# Editing a nanobody against a recombinase family protein

The target is a recombinase family protein from Gammaproteobacteria, possibly a single domain of it. The site comprises a strand, the loop region before it and part of a nearby helix.

Target sequence: MSAQIGYIRVSSVLQNTERQLLNVELDKIFEDKCSGKDTERPALKQLLEYAREGDVVHCHDISRMARNTEDLLRLVKDFNADGITLKFHKENFIFDGTNNPMQQLMLTMLGGIYQFERTMNWFN

Starting nanobody: QVQLVESGGGLVQAGGSLRLSCAASGSTIVPHSMGWYRQAPGKQREVVATSNKDGRIFYADSVKGRFTISRDNDKNTVDLQMNNLKPEDTADYYCRAIERLSPYEYHVYWGQGTQVTVSS

Numbering runs sequentially along each chain, without an antibody scheme. All structures and effects on binding here come from computation rather than measurement.

The binder's CDR3 initially lies along the target strand, where its Tyr104, Tyr106 and Val108 form backbone hydrogen bonds with target Glu31, Ile29 and Asp27, respectively. Its framework and CDR2 meet the loop around target Leu22. Every edit is in the binder, and each mutant is built from and compared with the template, the best design so far.

## Mutant 1

Q: What follows from changing tyrosine 104 to asparagine and tyrosine 106 to glutamate in CDR3?

A: The mutant ranks far worse. Binder Tyr104 normally rests against target Pro42, Ala43 and Gln46, while Tyr106 covers target Ile29 and Glu31 and hydrogen-bonds to the latter. No reliable complex emerges, plausibly because both rings are lost and Glu106 would face another carboxylate.

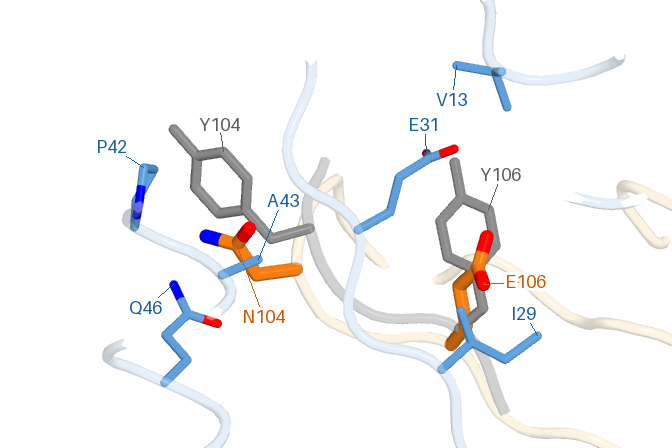
Tyrosine 104 to asparagine and tyrosine 106 to glutamate on the template's pose, with old side chains gray, new ones orange, and target residues including Ile29, Glu31 and Pro42 blue. Each close-up shows one of several predicted models, with close polar atoms joined by dashes; the description keeps to bonds found in a majority of the models.

## Mutant 2

Q: What about isoleucine 29 to phenylalanine in CDR1 and proline 103 to lysine in CDR3?

A: The pair is predicted to be beneficial and enters the template. Binder position 29 makes no lasting contact either way, and Lys103 loses proline's faint touch on target Glu31. The contacts do not explain the gain.

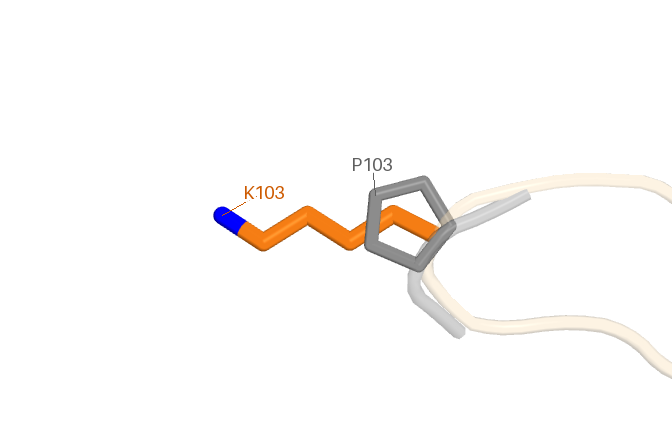
Proline 103 to lysine, with no target residue near enough to draw.

## Mutant 3

Q: How do phenylalanine 58 to threonine in CDR2 and valine 108 to threonine in CDR3 fare?

A: They come out far behind in the prediction, with no dependable placement. In the template, Phe58 lies against target Arg19 and Leu22, and Val108 against target Leu26, Asp27 and Ile29. Polar threonine probably suits one or both patches poorly.

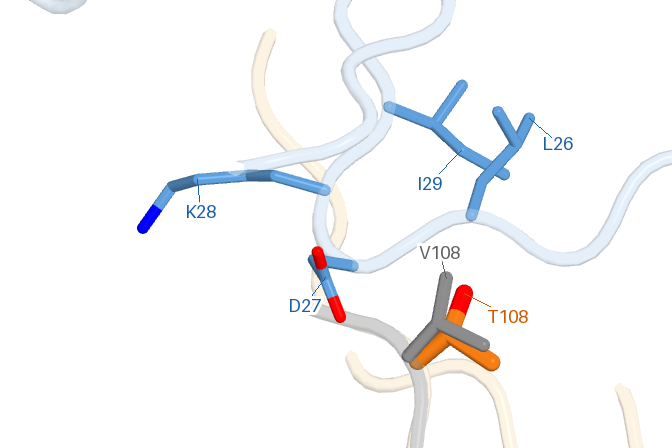
Valine 108 to threonine beside target Leu26, Asp27, Lys28 and Ile29.

## Mutant 4

Q: Suppose the edits are phenylalanine 58 to leucine and tyrosine 106 to proline?

A: This is predicted to be strongly deleterious, and the binder's position becomes uncertain. Proline lacks both an amide hydrogen and an aromatic ring, so it may disrupt pairing and packing with target Ile29. Leucine might also cover target Leu22 less fully.

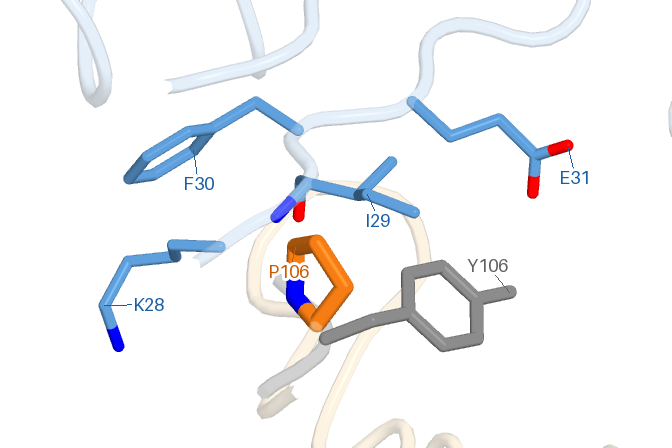
Tyrosine 106 to proline on the template's pose, beside target Lys28 through Glu31.

## Mutant 5

Q: What do tyrosine 104 to threonine and glutamate 105 to arginine do?

A: They are predicted to impair binding severely, and no convincing pose remains. Binder Glu105 ordinarily contacts target Phe30 and forms a salt bridge with target Lys28. Arginine would likely repel that lysine, while threonine offers the target helix less surface than tyrosine.

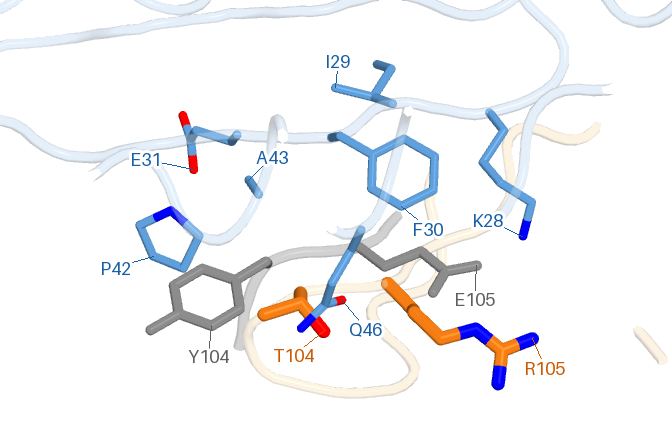
Tyrosine 104 to threonine and glutamate 105 to arginine on the template's pose, near target Lys28, Phe30 and Gln46.

## Mutant 6

Q: In CDR1, what comes of proline 31 to leucine and serine 33 to glutamate?

A: The modelled interaction gets stronger, and both edits are kept. Neither original residue has a steady contact, nor does Leu31, but Glu33 grazes target Arg19, perhaps adding charge attraction. Binder His107 also gains a hydrogen bond to target Lys28. Neither edit can be credited alone.

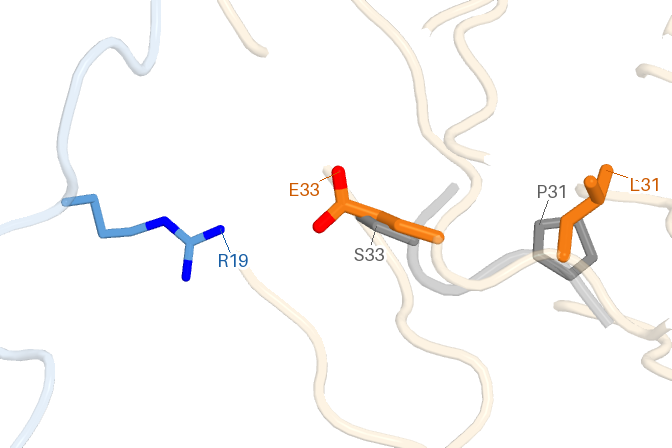
Serine 33 to glutamate and proline 31 to leucine, with target Arg19.

## Mutant 7

Q: How does a mutant with glutamate 33 to arginine, tyrosine 104 to phenylalanine and tyrosine 106 to tryptophan rank?

A: It ranks far worse and cannot be placed reliably, despite retaining aromatic rings. Tryptophan is bulkier than tyrosine and has no hydroxyl to offer target Glu31. Phe104 also lacks a hydroxyl, and Arg33 may repel target Arg19. Any of these could contribute.

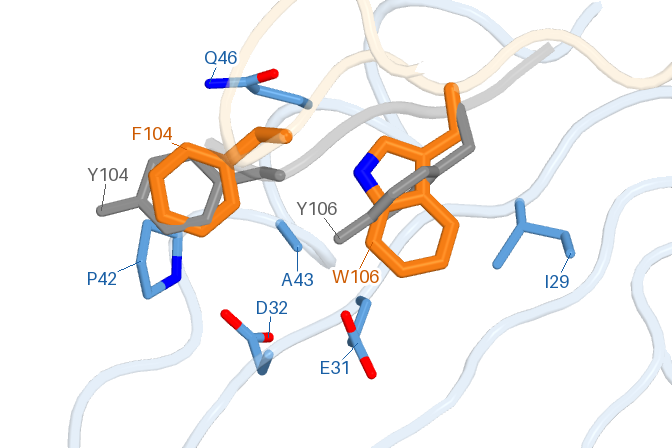
Tyrosine 104 to phenylalanine and tyrosine 106 to tryptophan on the template's pose, near target Ile29, Glu31 and Pro42.

## Mutant 8

Q: What happens with one edit per CDR: threonine 28 to aspartate, arginine 56 to methionine and histidine 107 to aspartate?

A: The mutant comes out ahead in the prediction and becomes the template. Binder Asp107 forms a salt bridge with target Lys28, replacing histidine's hydrogen bond and packing. Binder position 28 still has no steady contact, and 56 still just brushes target Asn16. The new charge pair is a plausible cause, though it is not tested alone.

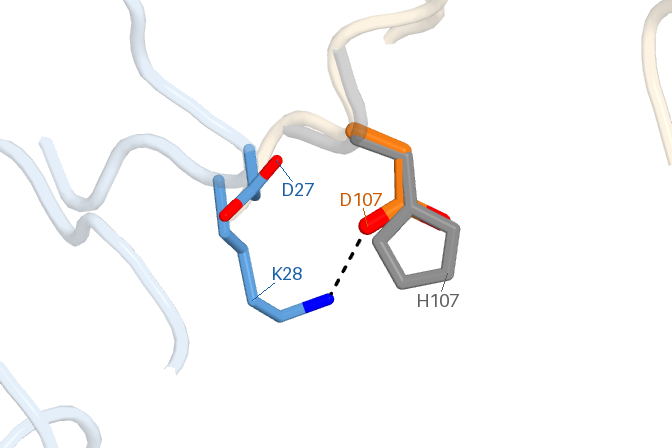
Histidine 107 to aspartate beside target Asp27 and Lys28.

## Mutant 9

Q: What is the effect of tyrosine 106 to asparagine with aspartate 107 to glutamate?

A: The modelled interaction gets weaker. Binder Glu107 preserves the bridge to target Lys28, and Asn106 still pairs with target Ile29, but tyrosine's contacts with target Glu31 vanish. Binder Gln44 also loses its hydrogen bond to target Asn23. A new salt bridge from binder Arg100 to target Glu31 apparently fails to compensate.

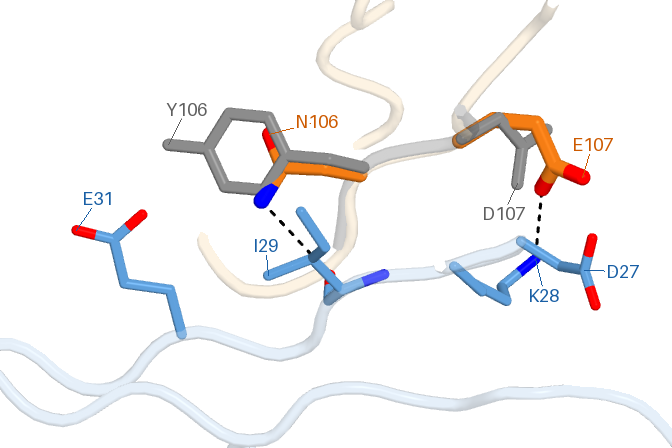
Tyrosine 106 to asparagine and aspartate 107 to glutamate, with target Lys28, Ile29 and Glu31.

## Mutant 10

Q: Where do phenylalanine 58 to tryptophan, glutamate 105 to alanine and tyrosine 106 to histidine leave the design?

A: It falls far behind in the prediction. Binder Trp58 retains target Leu22 but loses Arg19, and Ala105 gives up the bridge to target Lys28. Binder His106 hydrogen-bonds to target Glu31 without packing against it. These losses may add up, along with repulsion from binder Arg96, now near target Arg19.

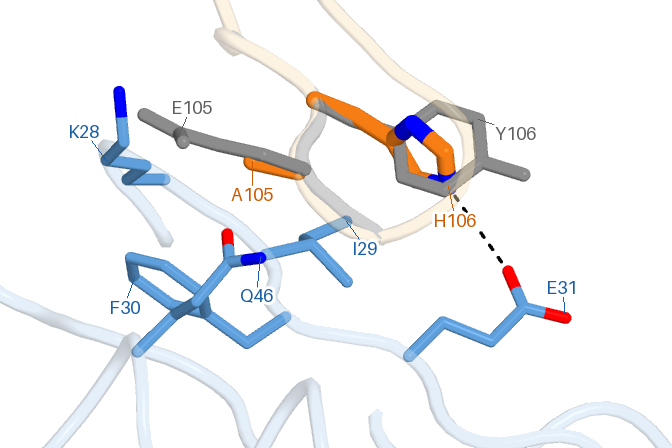
Tyrosine 106 to histidine and glutamate 105 to alanine along target Lys28 through Glu31.

## Mutant 11

Q: Within CDR3, what about leucine 101 to lysine, tyrosine 104 to aspartate and tyrosine 106 to proline?

A: The combination is predicted to be highly deleterious and yields no trustworthy pose. Binder Leu101 only skims target Lys28, so the likelier causes are the loss of both rings and proline's disturbance of backbone pairing.

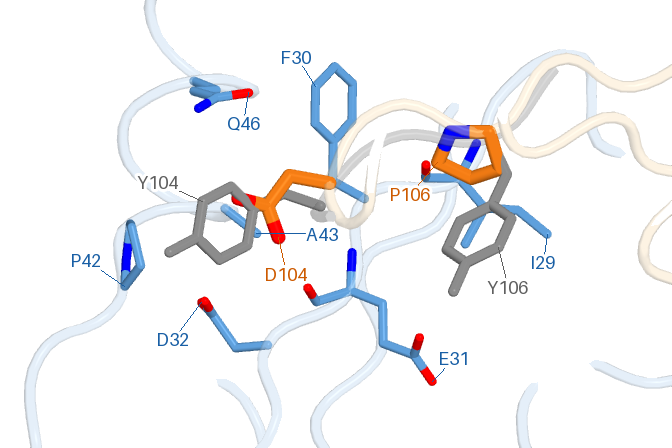
Tyrosine 104 to aspartate and tyrosine 106 to proline on the template's pose, near target Ile29, Glu31 and Ala43.

## Mutant 12

Q: How do glutamate 105 to aspartate and tyrosine 106 to asparagine compare with the template?

A: They rank far worse. Binder Asp105 still bridges to target Lys28 and touches Phe30, but no longer packs against the lysine. As in mutant 9, Asn106 loses target Glu31 and binder Arg100 picks it up. The larger drop here suggests that side-chain length matters more at 105 than at 107.

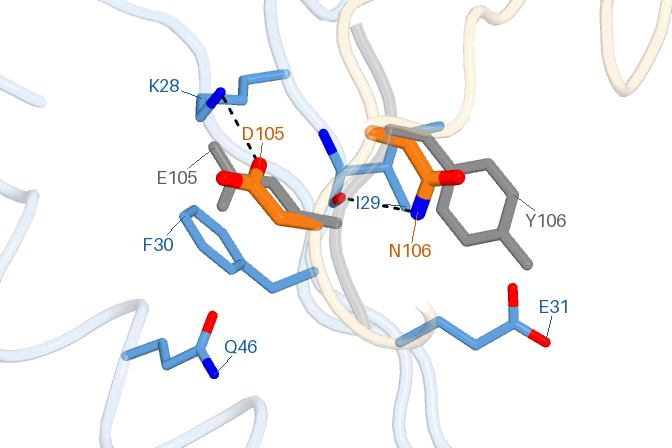
Glutamate 105 to aspartate and tyrosine 106 to asparagine along target Lys28 through Glu31.

## Mutant 13

Q: What results from methionine 56 to alanine and valine 108 to arginine?

A: The edits are predicted to impair binding greatly, leaving no well-defined complex. Binder Met56 scarcely reaches target Asn16, so suspicion falls on Arg108, which puts a long, charged side chain where valine fits against nonpolar target Leu26 and Ile29.

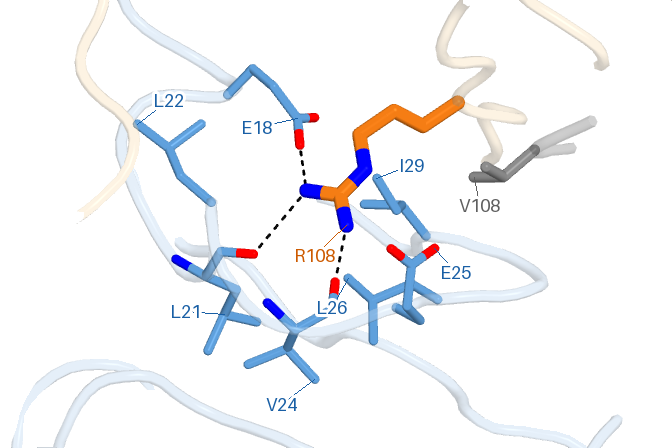
Valine 108 to arginine among target residues including Leu22, Leu26 and Ile29.

## Mutant 14

Q: What do valine 30 to isoleucine in CDR1, phenylalanine 58 to tyrosine and leucine 101 to isoleucine do together?

A: They are predicted to be neutral, so the template stands. Binder Tyr58 lies against target Arg19 and Leu22 as phenylalanine does, suggesting that either ring fits. Binder position 30 remains without steady contact, and Ile101 loses only a marginal touch on target Lys28.

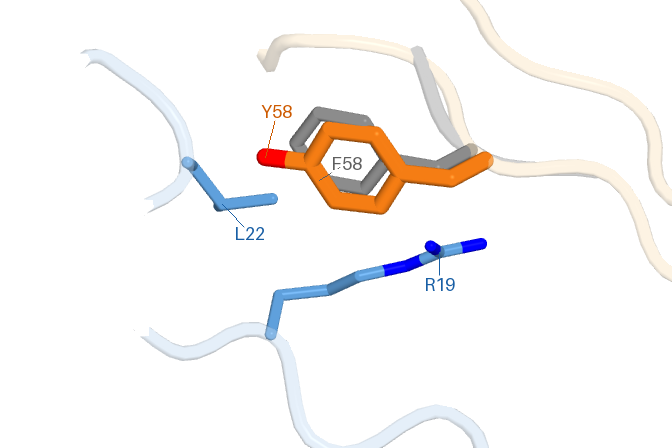
Phenylalanine 58 to tyrosine beside target Arg19 and Leu22.

## Mutant 15

Q: What if phenylalanine 58 to tyrosine accompanies histidine 32 to tyrosine in CDR1 and aspartate 54 to tyrosine in CDR2?

A: This mutant ranks worse. Binder Tyr58 again keeps its partners, Tyr32 finds none, and Tyr54 newly grazes target Lys33. Mutant 14 points to the edits at 32 or 54, although the contacts offer no clear reason.

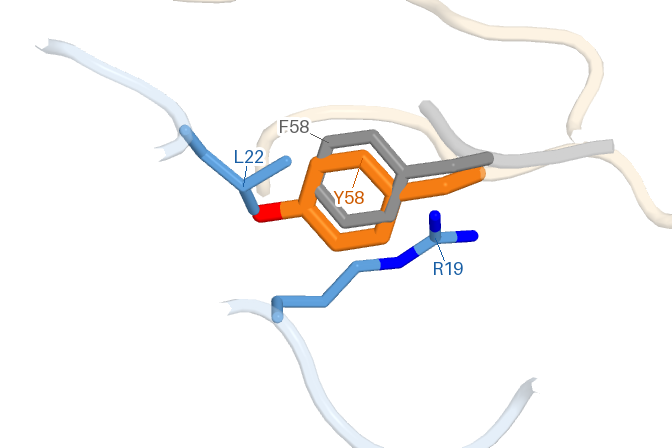
Phenylalanine 58 to tyrosine, with target Arg19 and Leu22.

## Mutant 16

Q: How do tyrosine 106 to isoleucine and valine 108 to methionine fare?

A: The modelled interaction gets much weaker, and the binder shifts. Both new residues touch target Ile29, but Ile106 loses target Glu31, while Met108 loses target Leu26 and the backbone bond to Asp27. Framework Tyr37 and Gln44 lose their hydrogen bonds to the target loop, and binder Glu33 approaches the like-charged target Glu18. Nonpolar character alone seems insufficient without a matching shape.

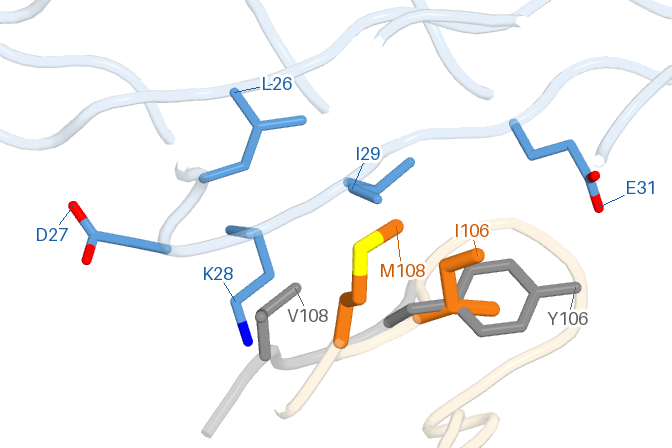
Tyrosine 106 to isoleucine and valine 108 to methionine, with target Leu26, Asp27, Ile29 and Glu31.

## What the target wants from a binder

The best design is mutant 8, which ranks far better than the start and has a confidently predicted interface. It carries Phe29 and Lys103 from mutant 2, Leu31 and Glu33 from mutant 6, and its own Asp28, Met56 and Asp107.

Final nanobody: QVQLVESGGGLVQAGGSLRLSCAASGSDFVLHEMGWYRQAPGKQREVVATSNKDGMIFYADSVKGRFTISRDNDKNTVDLQMNNLKPEDTADYYCRAIERLSKYEYDVYWGQGTQVTVSS

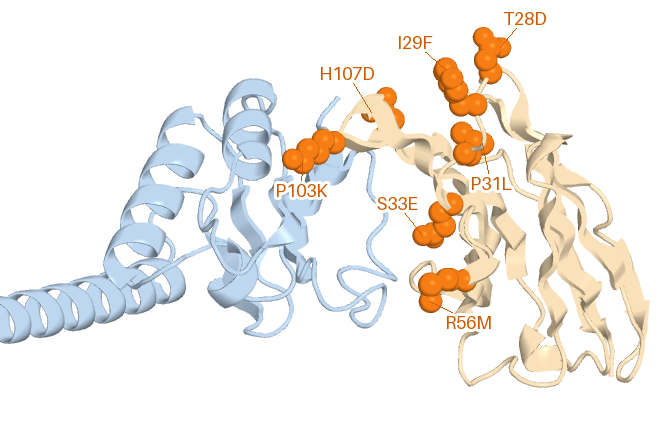
The final complex, with the target pale blue, the binder pale orange and side chains that differ from the start as orange spheres.

The predictions favor a CDR3 that pairs its backbone with the target strand. Along it, they prefer Tyr104 against the helix, Tyr106 over target Ile29 and Glu31, and compact, nonpolar Val108 beside target Leu26. Two binder acids, Glu105 and Asp107, complement target Lys28. Phenylalanine or tyrosine at binder position 58 covers target Arg19 and Leu22. The unedited framework residues Tyr37, Gln44, Val47 and Trp110 hydrogen-bond to the target loop, while binder Arg45 bridges to target Glu25.

The predictions disfavor mutants that replace either interface tyrosine in CDR3, shorten Glu105 or alter its charge, or put a polar or long side chain at 108. Because the edits always come in groups, these preferences at single positions remain inferences.